Researcher: Which surface does this nanobody cover on its target, a CHY-type domain-containing protein from Salimicrobium?

Target: MDIHGIRLDDKTRCRHYHNYEDVVAIKFYCCGEYYACIKCHEEMTEHEVEVWPSERQGESGIYCGNCRKEMAVEVYKEQTECPYCAHPFNAGCRFHFPYYFE

Starting nanobody: QVQLVESGGGLVQAGGSLRLSCAASRRTRFINDDAWFRQAPGKEREFVAKISRKSGSTTYGDSVKGRFTISRDNAEYLVYLQMDSLKPEDTAVYYCAALLRSLSTTNAEAFLYWGQGTQVTVSS

Predicted complex (target, then binder):
Amino acid sequence: MDIHGIRLDDKTRCRHYHNYEDVVAIKFYCCGEYYACIKCHEEMTEHEVEVWPSERQGESGIYCGNCRKEMAVEVYKEQTECPYCAHPFNAGCRFHFPYYFE
Amino acid sequence: QVQLVESGGGLVQAGGSLRLSCAASRRTRFINDDAWFRQAPGKEREFVAKISRKSGSTTYGDSVKGRFTISRDNAEYLVYLQMDSLKPEDTAVYYCAALLRSLSTTNAEAFLYWGQGTQVTVSS
Repeated sequence: MDIHGIRLDDKTRCRHYHNYEDVVAIKFYCCGEYYACIKCHEEMTEHEVEVWPSERQGESGIYCGNCRKEMAVEVYKEQTECPYCAHPFNAGCRFHFPYYFE
Repeated sequence: QVQLVESGGGLVQAGGSLRLSCAASRRTRFINDDAWFRQAPGKEREFVAKISRKSGSTTYGDSVKGRFTISRDNAEYLVYLQMDSLKPEDTAVYYCAALLRSLSTTNAEAFLYWGQGTQVTVSS
């Protein structure tokens, strides 16, 4: 699986967000590629971000870097931790949801 | 990388005016909302004003409504904050900030890019 990001570690944490909880990578709807965060996507691409439409959020689009499993966008939006490995997710990520999801 | 640089801060007497400017790097083509926040000593960062590049619509914090005006110069990639009828309570470091999408939020955590700040001091 190709996860893009600037200075990624083995848990898919990037230069911009490198706390214990920052293990989530997002498949960007605009290009279908996984990036560690919105800033990585902005710095590494030449296209404008597009969000997941509500009707497509049953598709796989979230990757947990701790256990290396994918989940549906709608599953992720309801979680405070990974449903497979229980690794906590960064609570602040919900402020960035409008960059990823409708 | 997006870089934001504020200017125009300084010392002014109560009742006076200042105009702050925020210059953005040329890689701002994806920025859609620009905002000002401020932080006084010992206080949390406070939303001041926001302007949408897409619609031109503006939003103001309750404490500055009617006294401050946010505007932008599209040709020069500049954002301004005109501050009139200044009060000692307006003393703070003022930060410009940016969103990559036009969003209705005024929460600081949603803003991805920040300047280093410019000091505004209003003396009584």

Modeller: It covers an acidic helix and loop, plus a neighbouring aromatic patch. All structures and outcomes here are computed, not measured, and numbering runs sequentially along each chain.

In the binder's CDR1, R29 pairs with target E46, and F30 lies against H47 and E48. In CDR3, L100, R101, L103 and L112 gather around target Y99, while Y113 hydrogen-bonds to target E42.

Researcher: Each round edits the parent sequence, the best binder so far. Is the effect of L99->I + N107->T + L112->F on affinity positive, negative, or null?

Modeller: Strongly negative, as predicted. In the parent, binder L99 grazes target Y99 and N107 rests on F95. L112 nestles among target I38, K39, H96 and Y99. The variant has no reliable placement, so its contacts can't identify a culprit.

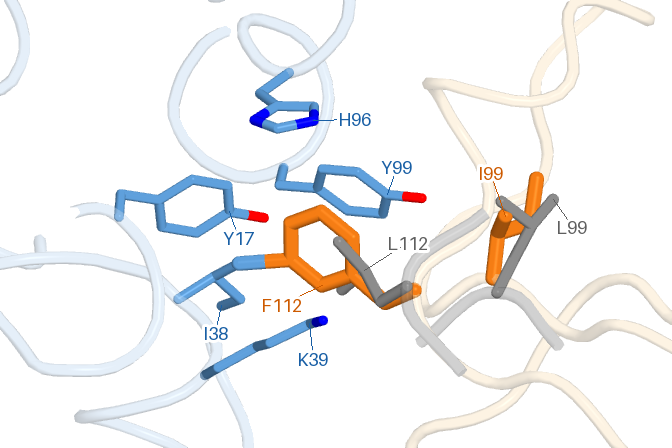
L112->F and L99->I near target I38, H96 and Y99, with old side chains gray, new ones orange and target residues blue. Throughout, dashed lines are the polar contacts of just the one model drawn; only those that persist from model to model count as bonds in the text.

Researcher: How does F30->L + E109->R + L112->Y look for binding?

Modeller: Poor; predicted binding deteriorates. The edits remove the ring lying on target H47 and E48, reverse a charge beside F95, and put a larger, more polar residue against I38. With the docking uncertain, I can't separate their effects.

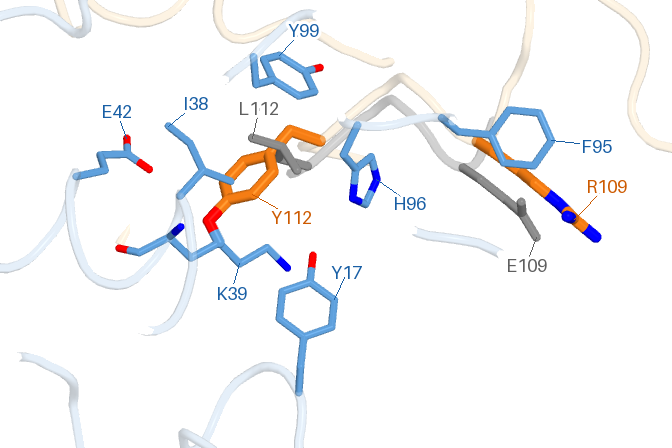
L112->Y and E109->R with target I38, K39, F95, H96 and Y99.

Researcher: Identify the impact of L112->F alone on binding strength.

Modeller: Predicted strength decreases, and no dependable pose emerges. Phenylalanine is still hydrophobic, so the space between target I38, H96 and Y99 probably suits leucine's shape better than a rigid ring. The drop is smaller than in round one, suggesting that L99->I, N107->T or both did further harm there.

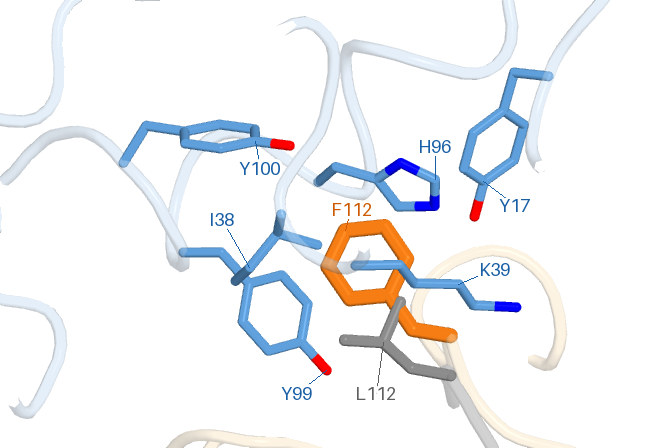
L112->F among target I38, K39, H96 and Y99.

Researcher: Does F30->L + L103->P + Y113->I make the nanobody bind better?

Modeller: No, it is expected to bind much worse. Besides losing the F30 ring, it replaces the leucine covering target P98 and Y99 with a backbone-constraining proline, and removes the hydroxyl available to target E42. Any of these could matter, since the model can't settle on a complex.

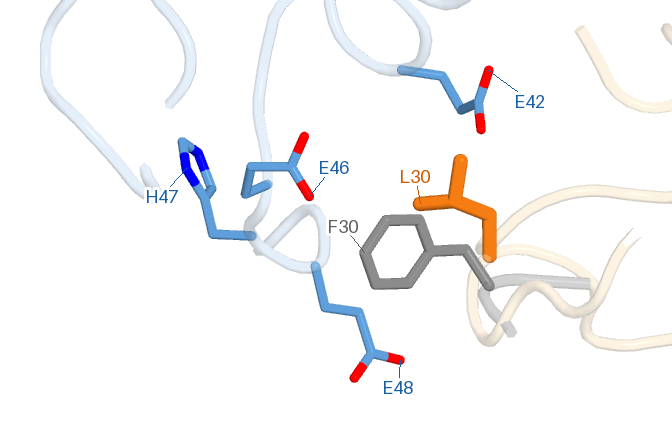
F30->L near target E42, H47 and E48, with the variant laid onto the parent's pose.

Researcher: Does A110->V cost us anything in binding?

Modeller: No, it brings a large predicted gain. This CDR3 alanine holds target Y99 through a backbone hydrogen bond. Valine keeps that bond and also packs against the tyrosine. The extra nonpolar contact apparently outweighs losing binder N107's contact with F95 and E109's backbone bond to H96. The parent sequence now carries V110.

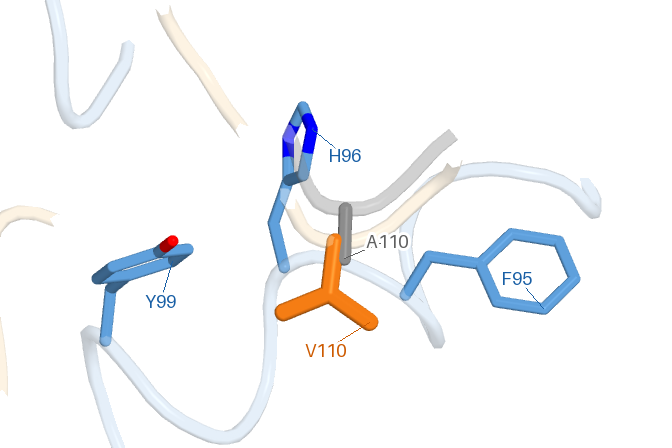
A110->V beside target F95, H96 and Y99.

Researcher: If the parent acquires K54->R, which direction would binding move?

Modeller: Probably nowhere; the prediction stays about flat. In CDR2, K54 forms a salt bridge with target E48, whereas the arginine finds no lasting partner. That bridge seems to contribute little here. The parent keeps lysine.

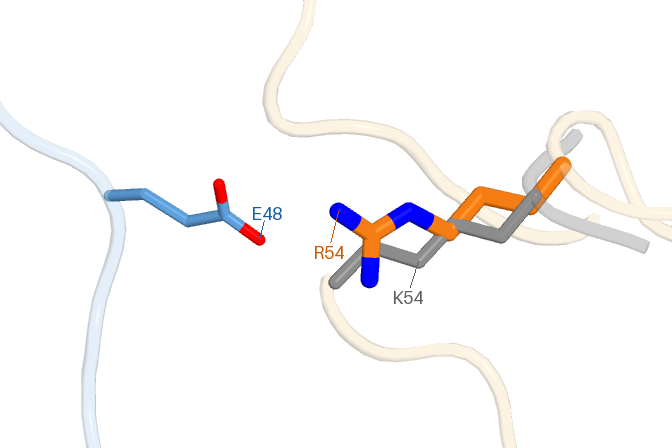
K54->R and target E48.

Researcher: Is the effect of F30->R + V110->A + F111->Y positive, negative, or null?

Modeller: Sharply negative in the prediction, with no trustworthy pose. Arginine might seem suited to the acidic loop, but it replaces a ring packed along target E46, H47 and E48. Alanine gives up valine's beneficial packing, and F111, which only brushes target Y99, gains a hydroxyl. The blame can't be apportioned.

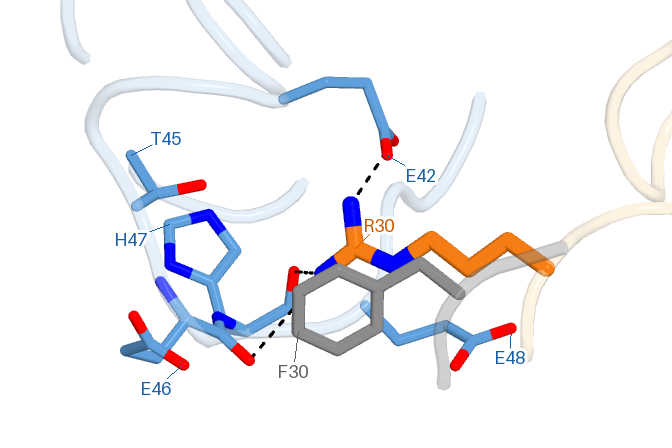
F30->R beside target E42, E46, H47 and E48.

Researcher: How does F30->D look by itself?

Modeller: Very poor; modelled binding falls steeply. The ring's packing on target E46, H47 and E48 disappears, and the new carboxylate sits close to target E42. Lost packing and charge repulsion probably both contribute.

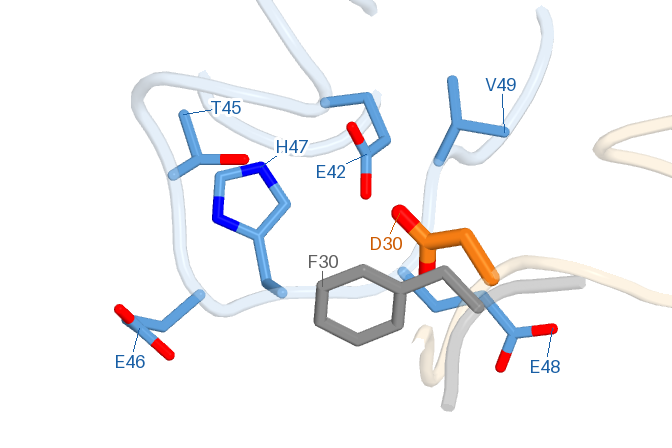
F30->D near target E42, E46, H47 and E48.

Researcher: Identify the impact of N32->S + V110->A + L112->N.

Modeller: Computed binding strength decreases greatly. N32 in CDR1 only skims target E48, while the other edits strip hydrophobic bulk from around target Y99. I suspect those two, although there is no credible pose to check.

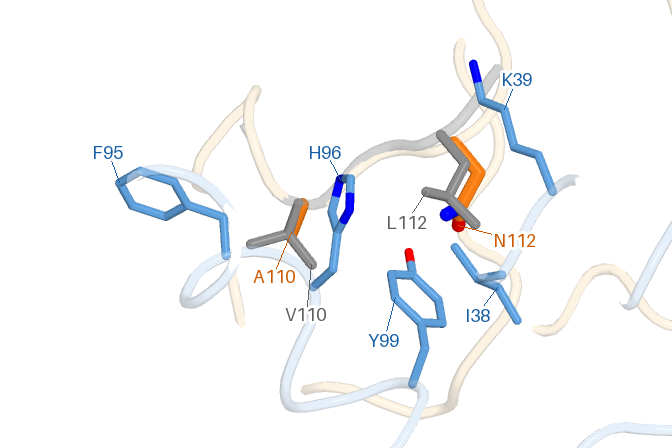
L112->N and V110->A near target I38, F95, H96 and Y99, with the variant laid onto the parent's pose.

Researcher: Does L103->Y + F111->W + L112->W improve binding?

Modeller: No, predicted binding is far weaker. All three CDR3 residues border target Y99, and all become larger. Crowding is plausible and would fit the result for L112->F, but the variant's placement is too uncertain to show it.

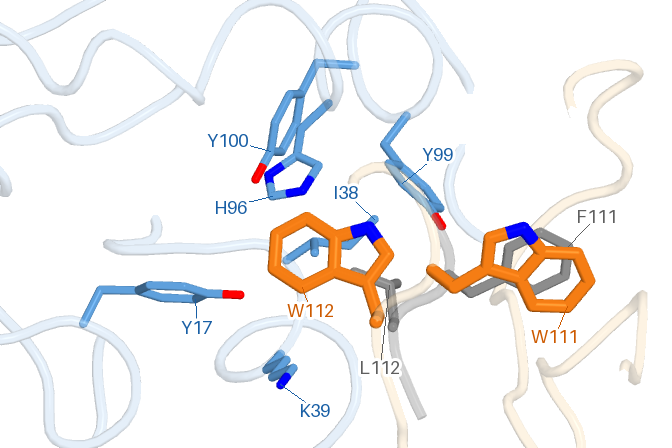
L112->W and F111->W near target I38, H96 and Y99.

Researcher: Does T28->I + N32->H + K54->R cost us anything?

Modeller: No, it gains binding in the model. In CDR1, T28 has no stable contact, but isoleucine packs against target E42. H32 turns a glancing touch on target E48 into a hydrogen bond, and R54 retains the salt bridge to that same glutamate. Binder R29 also gains a backbone bond to E42.

K54->R was neutral alone, which points toward the CDR1 edits or cooperation among the three. All three join the parent sequence.

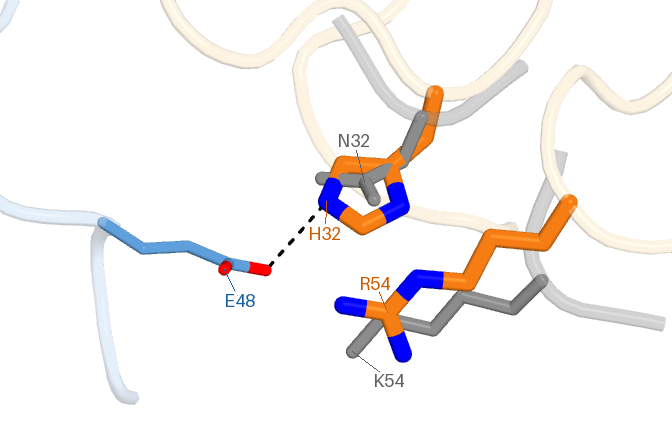
N32->H and K54->R with target E48.

Researcher: If the parent acquires R54->K + S55->G + V110->E, where would binding move?

Modeller: Far downward, most likely. The lysine makes no bridge to target E48, and position 55 stays clear of the target either way. E110 keeps the backbone bond to target Y99 and contact with F95, but loses valine's packing on Y99. Putting a charge on that aromatic patch is my main suspect, though it isn't isolated.

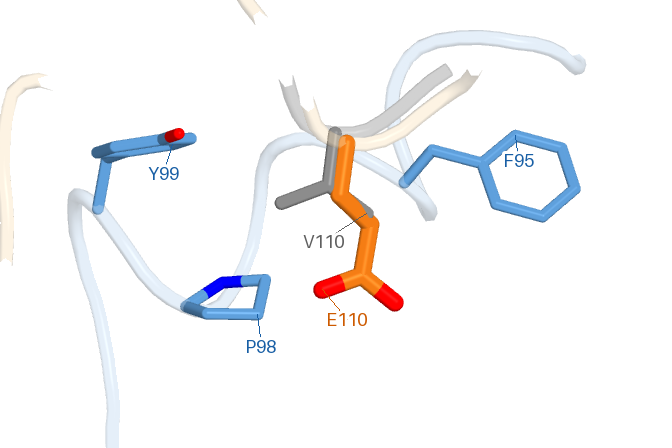
V110->E beside target F95, P98 and Y99.

Researcher: Is the effect of R26->H + F30->G + E109->R positive, negative, or null?

Modeller: Negative, by prediction. In CDR1, R26 forms salt bridges with target E42 and E43, and histidine keeps neither. G30 trades the ring's packing for a backbone bond to E42, while position 109 still rests on target F95. Binder R101 also loses contact with V49, and Y113 its bond to E42. The CDR1 losses seem the likelier cause.

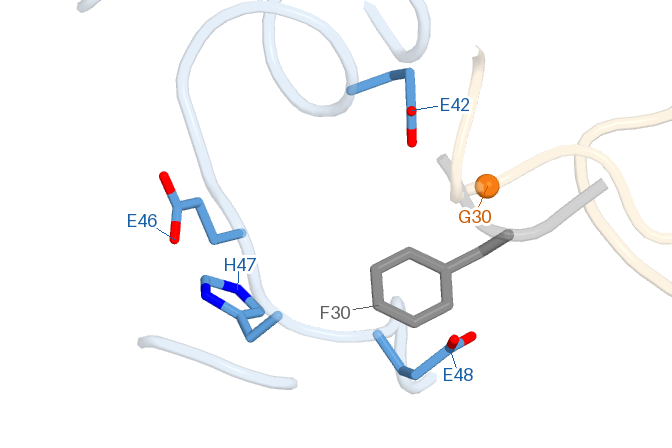
F30->G near target E42, E46, H47 and E48.

Researcher: How does E109->S + F111->G + Y113->R look?

Modeller: Very poor; expected binding drops heavily, and the pose is unresolved. Serine offers target F95 less surface, and glycine may loosen CDR3. Arginine replaces a tyrosine that packs on target K39 and bonds to E42, possibly bringing like charges together at K39. These remain untested explanations.

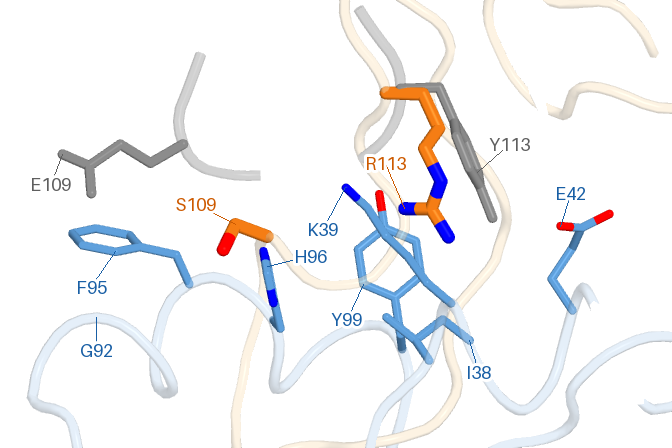
Y113->R and E109->S near target K39, E42 and F95, with the variant laid onto the parent's pose.

Researcher: Identify the impact of R101->M.

Modeller: Predicted binding strength decreases sharply. The arginine lies across target V49, V51 and Y99 and hydrogen-bonds to the backbone of P98. Methionine still touches V51 and Y99, but loses V49 and can't donate that bond. Binder L103 slips off Y99 too. Arginine's reach and polar tip seem to anchor this part of CDR3.

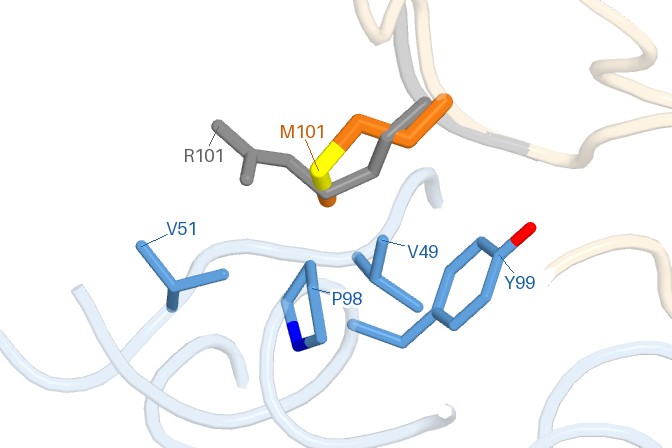
R101->M with target V49, V51, P98 and Y99.

Researcher: Does L100->I + R101->N + F111->L strengthen binding?

Modeller: No, the prediction is much worse, without a convincing pose. L100 fits against target I38, E42 and Y99, and isoleucine moves its branch point. F111 loses its ring. Asparagine is polar but far shorter than arginine, so a loss at 101 would fit the previous round, though it can't take sole blame.

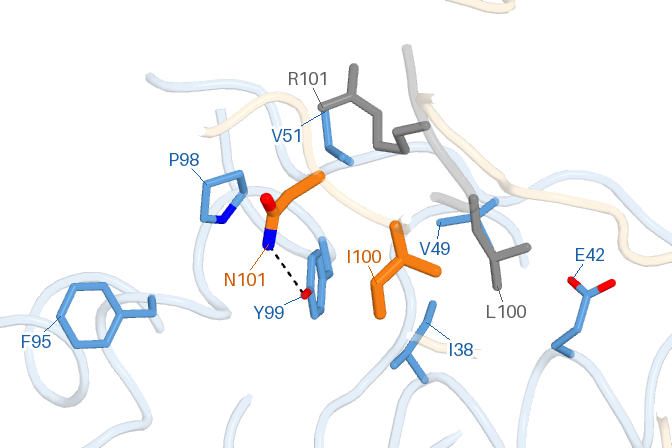
L100->I and R101->N near target I38, V49, P98 and Y99.

Researcher: Which design comes out best overall?

Modeller: The one carrying T28->I + N32->H + K54->R + A110->V. Its modelled interface is confident, and its predicted binding is far better than at the start.

Final nanobody: QVQLVESGGGLVQAGGSLRLSCAASRRIRFIHDDAWFRQAPGKEREFVAKISRRSGSTTYGDSVKGRFTISRDNAEYLVYLQMDSLKPEDTAVYYCAALLRSLSTTNAEVFLYWGQGTQVTVSS

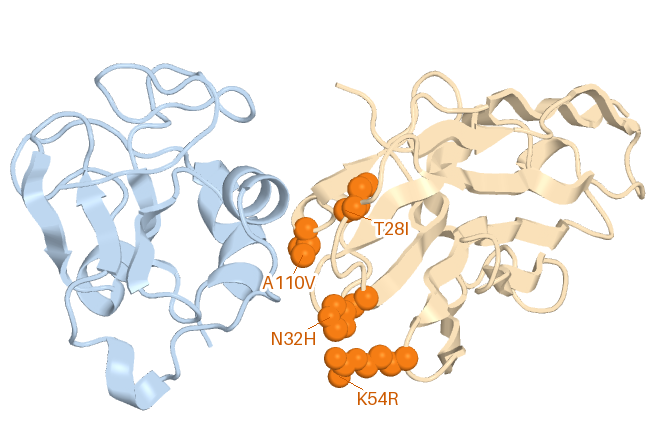
The final complex, with the target pale blue, the binder pale orange and side chains that differ from the start as orange spheres.

Researcher: What does this target want from a binder?

Modeller: The predictions favor closely fitted, moderately sized hydrophobic side chains around target Y99, namely binder V110 and L112, alongside L100 and L103. They also favor arginine at 101, spanning target V49 and V51 while bonding to the P98 backbone.

On the acidic stretch, they favor phenylalanine at binder position 30, surrounded by partners for the target's glutamates. R26 pairs with E42 and E43, I28 and Y113 meet E42, and H32 and R54 engage E48. The evidence from single edits is strongest for F30, R101, V110 and L112; the rest comes from contacts and combined edits.

The predictions argue against a negative charge at 30, aromatic rings at 112, a purely nonpolar replacement at 101, and shrinking or, probably, charging position 110.